# Designing a minibinder against TsaE

An exposed strand edge offers backbone hydrogen bonds, but water satisfies those too, so a binder must also cover the nearby nonpolar side chains and accommodate the charges around them. This site on TsaE, a tRNA threonylcarbamoyladenosine biosynthesis protein from the Parcubacteria group, poses that problem to a 90-residue minibinder. All structures and binding outcomes here come from computation, not experiment.

Target sequence: MSSIITHSAQETIELGKRLASKLRGGEVICLYGNLGAGKTTLIKGIAQGLGVKKIVTSPTFILINVYKVKRQMSNVKCLIHIDCYRIDSARDIENIGAAEYFGNPNSVVVIEWPERIKDILPKKRMEIHIAMKGEGKREISINF

Starting binder: MKSREEIERELARLMREVLEELNPGREFTEAELRAAEAKFVENLRRPPRLRLPEFVEAAYEVNDEFDDDGSGVVSFSIDLLRRYLAAVRR

Predicted complex (target, then binder):
């Protein structure tokens, strides 16, 4: 387990880029933290580090975004962003087959609000907790 | 009860929405859209069952013919996912 303090949104983005440099495909990254804690900011960094060209956002009504990864020298072909804030049931994720992305060597999956789909999360996952620490600071704990 | 052909038509309509999102501002001719639908349906028939990763892959493969710069995103709202689920049920 490691914990890092960031002092701005840009530092959180840079942390996300550093995380992305270590991703090989098949990772499931579960992001925990209150609304506004910086989860989407970290995801922007991860996406940038993977070479995703589209600006990552987290619109309130979108559940799943699948971004094409164009970086060469990488097994990762897609970044899948799942935001479970508004989900009623993990069953919907299973019924549509989206859980097939979990562990797929061509994919990196990032899940916001993973507690809402706890029953279908894979045992092998990264858990990242983000907490606000005042004055633009974030405490980011990463459990591999 | 829906036939396989009816399911394929409904999914092809959803693929059109995805294609337009992948290529904002591009005006597709009906001939281009029909060719894209035919290719999408052909790609679906190769997998034994349709699931979201296969839908997304098929949509991106169709989009490759339009010289996309790879900046697109396939987005699913809860409403679109429910329409997708309804489309694949028999």
């Amino acid at each position: 387990m490691s914990s890092i303090i960031t002092h701005s949104a840009q530092e959180t983005i840079e942390l996300g880029k550093r995380l992305a440099s270590k991703l090989r495909g098949g990772e499931v990254i579960c992001l925990y933290g209150n609304l506004g804690a910086g989860k989407t900011t970290l995801i922007k960094g991860i996406a940038q580090g993977l070479g995703v060209k589209k600006i990552v956002t987290s619109p309130t009504f979108i559940l799943i975004n699948v971004y094409k990864v164009k970086r060469q020298m990488s097994n990762v072909k897609c970044l899948i962003h799942i935001d479970c804030y508004r989900i009623d049931s993990a069953r919907d994720i299973e019924n549509i087959g989206a859980a097939e992305y979990f562990g797929n060597p061509n994919s990196v999956v990032v899940i916001e609000w993973p507690e809402r789909i706890k029953d279908i999360l894979p045992k092998k996952r990264m858990e990242i907790h983000i907490a606000m620490k005042g004055e633009g600071k974030r405490e980011i704990s990463i459990n591999f | 009860m829906k036939s396989r052909e009816e399911i394929e038509r409904e999914l092809a309509r959803l693929m059109r929405e995805v294609l337009e999102e992948l290529n904002p501002g591009r005006e597709f001719t009906e001939a281009e859209l029909r060719a894209a639908e035919a290719k999408f349906v052909e790609n679906l028939r190769r997998p034994p069952r349709l699931r979201l990763p296969e839908f997304v892959e098929a949509a991106y493969e169709v989009n490759d013919e339009f010289d996309d710069d790879g900046s697109g995103v396939v987005s699913f709202s809860i409403d679109l996912l429910r329409r997708y689920l309804a489309a694949v049920r028999r």

Each trial mutates the incumbent, the best design so far, and is compared with it. Residues are the binder's unless marked as the target's.

## The strand and its neighbors

Problem 1. Does V74R/I78E hurt or help binding?

Solution. It is predicted to hurt greatly, and the model cannot place the variant reliably. Strand residue Val74 pairs backbones with target Val66, while Ile78 in helix 4 rests against target Arg86. Arginine favors strands less than valine, and glutamate offers less nonpolar surface than isoleucine; either could matter.

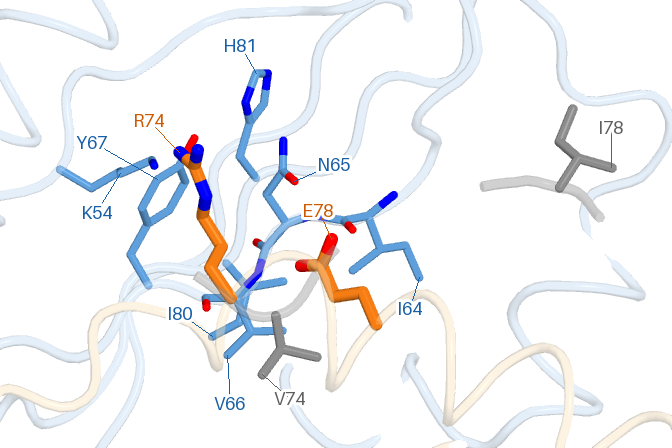
V74R/I78E laid onto the earlier pose near target Asn65, Val66 and Tyr67, with old side chains gray, new ones orange and target residues blue. The close-ups each come from a single predicted structure, whose polar contacts are dashed; some don't hold up in repeat predictions, and the text doesn't count them.

Problem 2. Is D69S/Y84N positive, negative or null for affinity?

Solution. Negative, most likely, with no dependable binding geometry. Loop residue Asp69 hydrogen-bonds through its backbone to target Lys53, and Tyr84 in helix 4 covers target Ile96. Small, polar asparagine would probably cover it poorly.

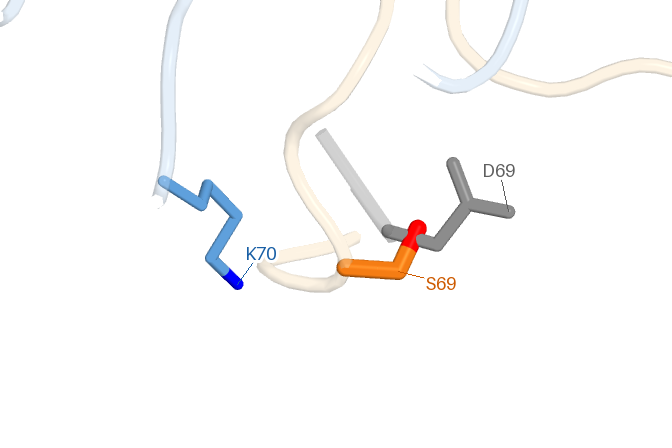
D69S near target Lys70.

Problem 3. Is R51Q/L52Y a better, worse or equivalent binder?

Solution. A much worse binder, by prediction, and its placement is uncertain. Loop residue Arg51 forms a salt bridge with target Glu100, which neutral glutamine cannot. Leu52 in helix 3 nestles against target Ile96 and Ala98, where tyrosine may be too bulky.

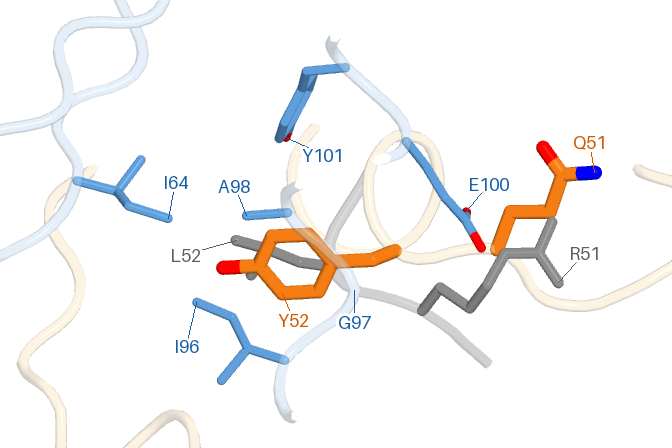
R51Q/L52Y near target Ile96, Ala98 and Glu100.

Problem 4. Does D69E/F76I help or hurt?

Solution. It is expected to hurt, and no trustworthy complex emerges. Strand residue Phe76 pairs with the backbone of target Leu63 and Ile64. Both that pairing and the Asp69 bond use main-chain atoms, so these contacts leave the loss unexplained.

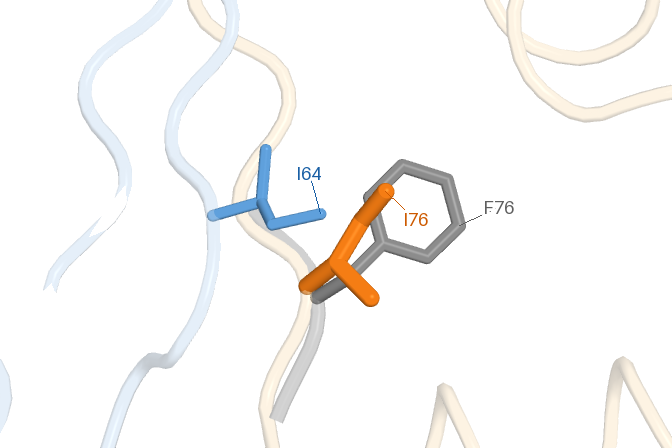
F76I beside target Ile64.

Problem 5. How does F76Y/L85I rate for affinity?

Solution. Strongly negative, most likely, again without a settled geometry. Leu85 in helix 4 lies against target Asn95 and Ile96. Isoleucine's branching suits helices less well, and tyrosine's hydroxyl may lack a partner.

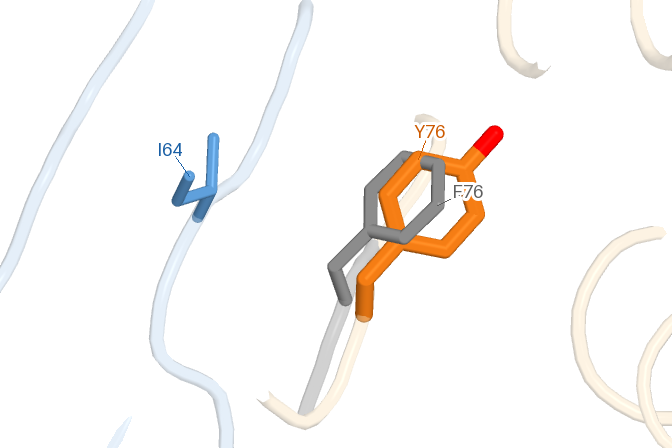
F76Y beside target Ile64.

## Helix 3 and the supporting helices

Problem 6. Is E21Q/Y60F better, worse or equivalent?

Solution. A far better binder in the prediction, and the new incumbent. Tyr60 in helix 3 hydrogen-bonds to the backbone of target Val66 and touches target Lys68. Phe60 gives up that bond and lies against both residues, while Gly72 gains backbone pairing with target Lys68. Losing the hydroxyl may let the strands pair further, although position 21 in helix 1, with no lasting target contact before or after, could contribute indirectly.

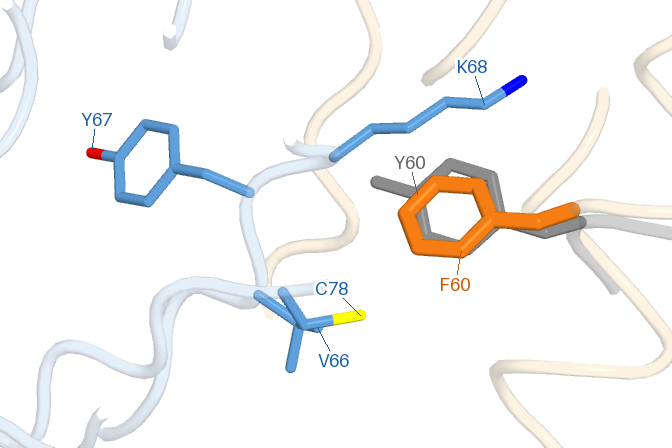
Y60F near target Val66, Tyr67 and Lys68.

Problem 7. Does L22A/K39R hurt or help?

Solution. It is predicted to help, and both mutations are carried forward. Neither position, in helices 1 and 2 respectively, starts with a persistent target contact, and afterward only Ala22 grazes target Lys54. Elsewhere, Arg51 gains a hydrogen bond to the backbone of target Glu94, and Leu52 reaches target Ile64. The binder may be settling differently.

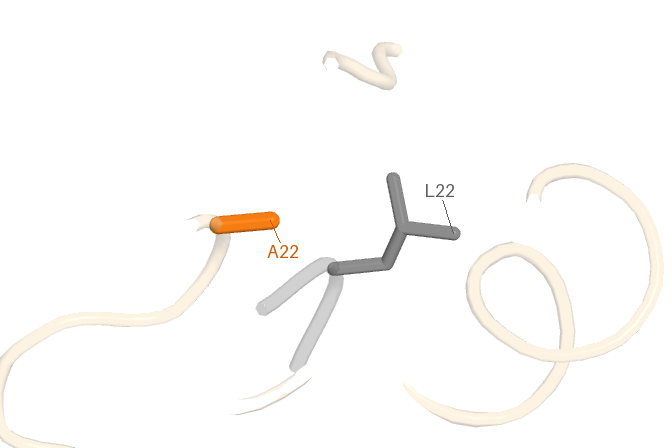
L22A, with no target residue close enough to be drawn.

## The helical flanks

Problem 8. Is R49S/P53V positive, negative or null?

Solution. Negative, most likely. Loop residue Arg49 brushes target Glu100, and serine loses that touch. Pro53, early in helix 3, meets target Tyr101; valine also reaches target Glu100. However, Arg51 loses its bond to target Glu94, suggesting that proline's rigidity or Arg49's charge helps position this segment.

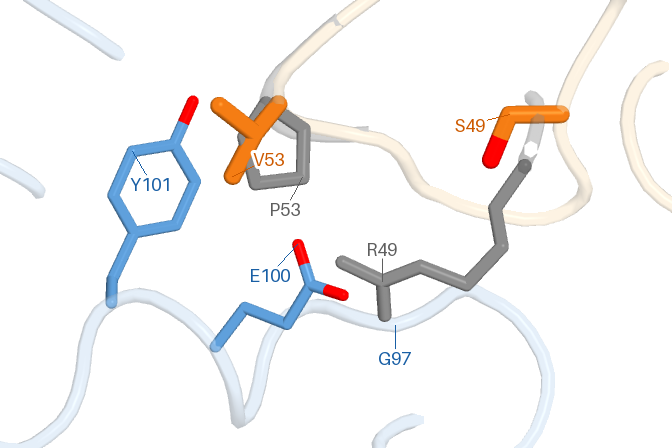
R49S/P53V near target Gly97, Glu100 and Tyr101.

Problem 9. Does R82K/Y84L make a better, worse or equivalent binder?

Solution. A much worse one, as modelled. In helix 4, Lys82 keeps arginine's salt bridge with target Asp88, and Leu84 still touches target Ile96. The losses lie nearby, with Phe76 leaving target Ile96, Ile78 leaving target Phe61 and Leu81 leaving target Asp92. The original side chains may seat the helix better.

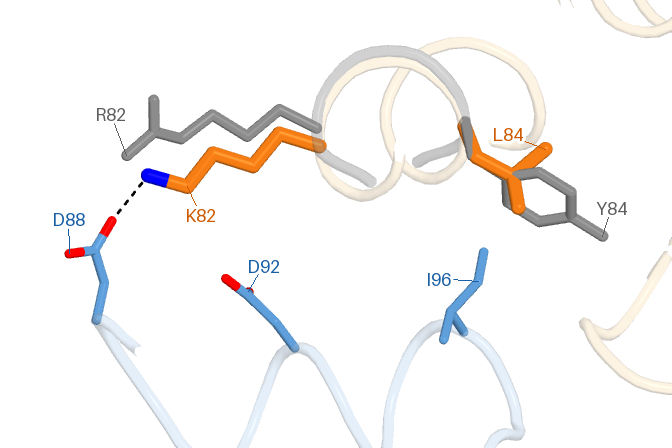
R82K/Y84L near target Asp88, Asp92 and Ile96.

Problem 10. Does V56Y/L85E help or hurt?

Solution. It is expected to hurt badly. In helix 3, Tyr56 keeps valine's contact with target Val66 and adds target Tyr101. Glu85, however, abandons leucine's contacts with target Asp92, Asn95 and Ile96. A carboxylate plausibly suits neither the acidic nor the nonpolar neighbor.

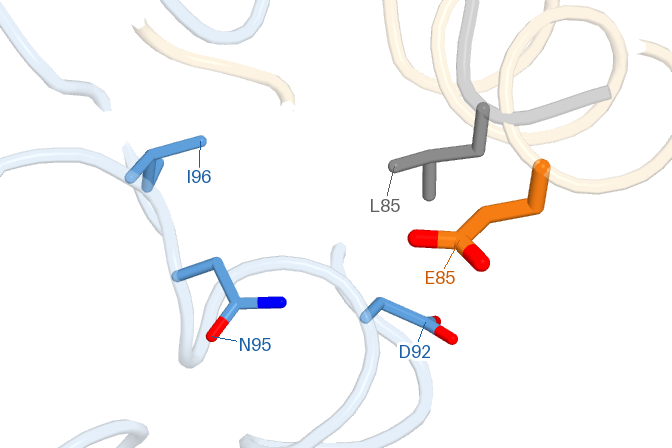
L85E near target Asp92, Asn95 and Ile96.

Problem 11. How does F60Y/L85V rate?

Solution. Negative for affinity, most likely. The restored Tyr60 keeps phenylalanine's contacts and hydrogen-bonds to the backbone of target Lys68. Shorter Val85 retains only target Ile96 among leucine's partners. Either mutation could be responsible.

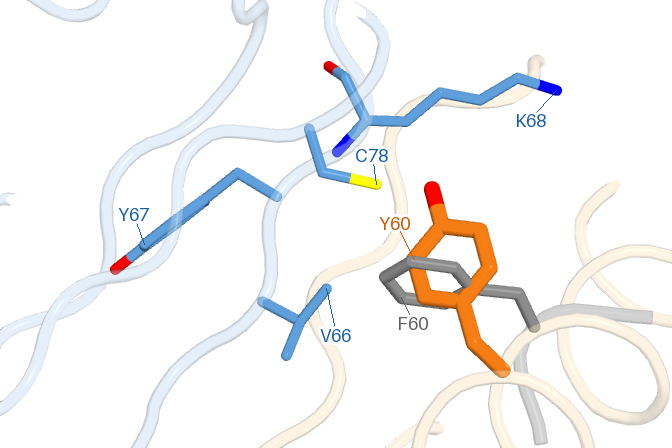
F60Y near target Val66, Tyr67 and Lys68.

Problem 12. Is L52W/P53D better, worse or equivalent?

Solution. Far worse, by prediction. Trp52 reaches target Val66 but loses target Ala98 and leucine's backbone hydrogen bond with target Ile96. Asp53 trades proline's contact with target Tyr101 for a position near target Glu100, where like charges probably repel.

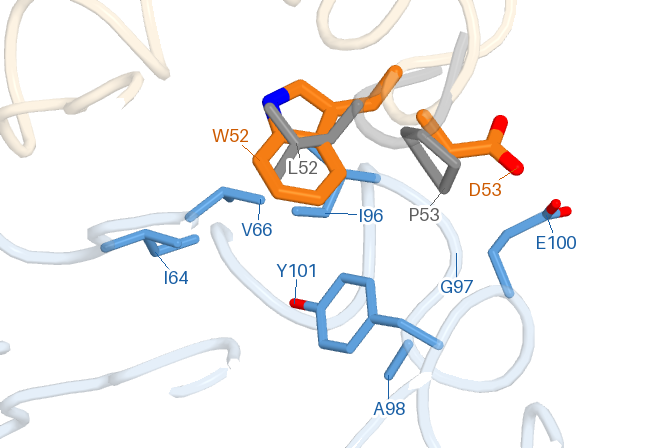
L52W/P53D near target Val66, Ile96, Glu100 and Tyr101.

## The loops and the patch around target Ile96

Problem 13. Does R49H/G70W hurt or help?

Solution. It is predicted to hurt severely. His49 loses arginine's light touch on target Glu100. Gly70 skims target Lys68 and Lys70, whereas tryptophan leans on target Lys54. Phe76 and Leu81 also lose contacts, perhaps because replacing a flexible loop glycine shifts the binder.

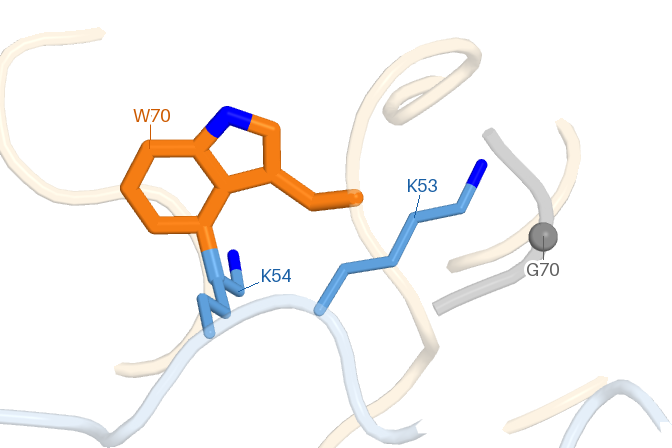
G70W near target Lys53 and Lys54, with the old binder laid onto the new pose.

Problem 14. Is L52F/V74W positive, negative or null?

Solution. Strongly negative, most likely. Trp74 preserves the strand pairing with target Val66. Phe52 keeps leucine's nonpolar partners but, like Trp52, loses the backbone bond with target Ile96. A ring here may hold the backbones apart.

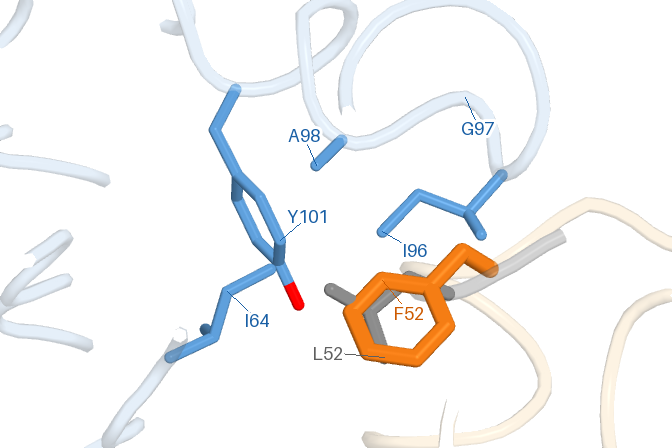
L52F near target Ile64, Ile96, Ala98 and Tyr101.

Problem 15. Is I78S/L81M better, worse or equivalent?

Solution. About equivalent in predicted binding, so the incumbent stays. Ser78 only grazes target Phe61, Leu63 and Arg86, which isoleucine covers, and the Arg82 salt bridge disappears. In the same helix, flexible Met81 keeps leucine's contacts with target Asp92 and Ile96 and adds target Leu63, possibly compensating.

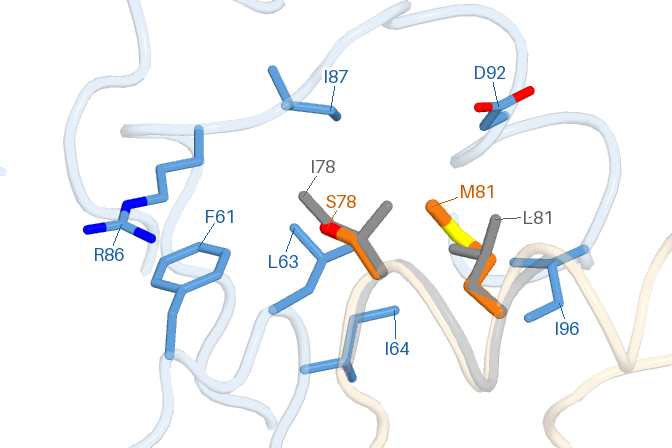
I78S/L81M near target Phe61, Leu63, Arg86 and Ile96.

Problem 16. Does L52V/Y84N help or hurt?

Solution. It is expected to hurt greatly, and the variant cannot be positioned with confidence. Both original side chains cover target Ile96, and shrinking them together probably leaves it exposed.

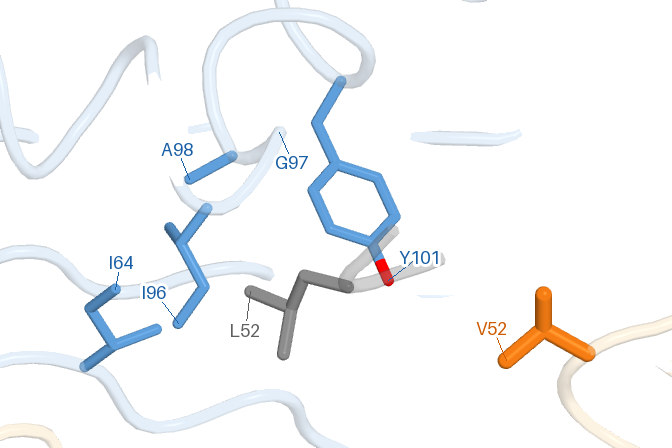
L52V laid onto the earlier pose near target Ile64, Ile96 and Tyr101.

Problem 17. How does N23E/Y84V rate?

Solution. Strongly negative, most likely, with no reliable complex. Loop residue Asn23 has no lasting target contact, so suspicion falls on losing the Tyr84 ring from target Ile96, though an indirect effect of the added charge remains possible.

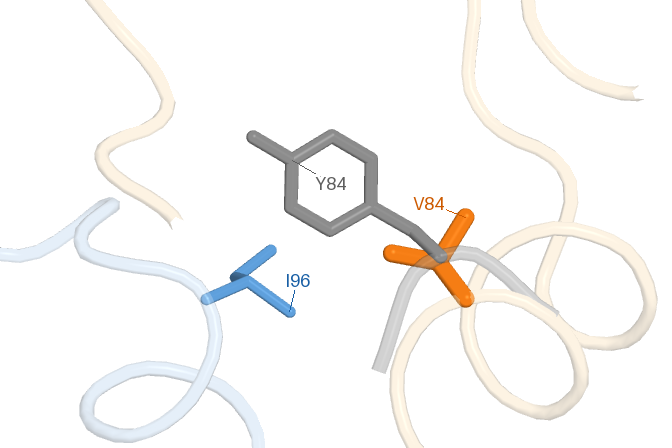
Y84V beside target Ile96.

## The whole interface

The best design comes from trial 7. It carries E21Q/L22A/K39R/Y60F and is predicted to bind far better than the start, with a confidently modelled interface.

Final binder: MKSREEIERELARLMREVLEQANPGREFTEAELRAAEARFVENLRRPPRLRLPEFVEAAFEVNDEFDDDGSGVVSFSIDLLRRYLAAVRR

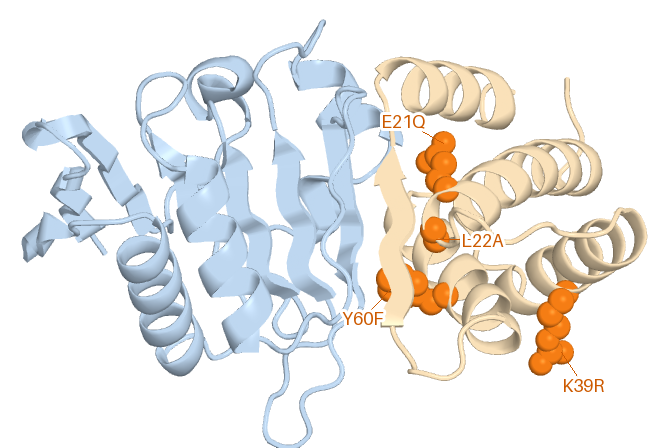
The final complex, with the target pale blue, the binder pale orange and side chains that differ from the start as orange spheres.

Because every trial pairs two mutations, preferences at single positions are inferences. The predictions favor a binder strand whose Gly72, Val74 and Phe76 pair with the target's backbone between Leu63 and Lys68, with Phe60 alongside. Around target Ile96 they favor nonpolar cover from Leu52, Phe76, Leu81, Tyr84 and Leu85. At the rim, they favor complementary charges, with Arg51 facing target Glu100, Arg82 facing target Asp88, Asp64 facing target Lys68 and Asp67 facing target Lys54.

The predictions disfavor rings or a shorter side chain at position 52, smaller residues at 84, branching near the backbone at 85, bulk at 70, and acids at 53 or 85. Positions 78 and 81 appear to tolerate some joint change.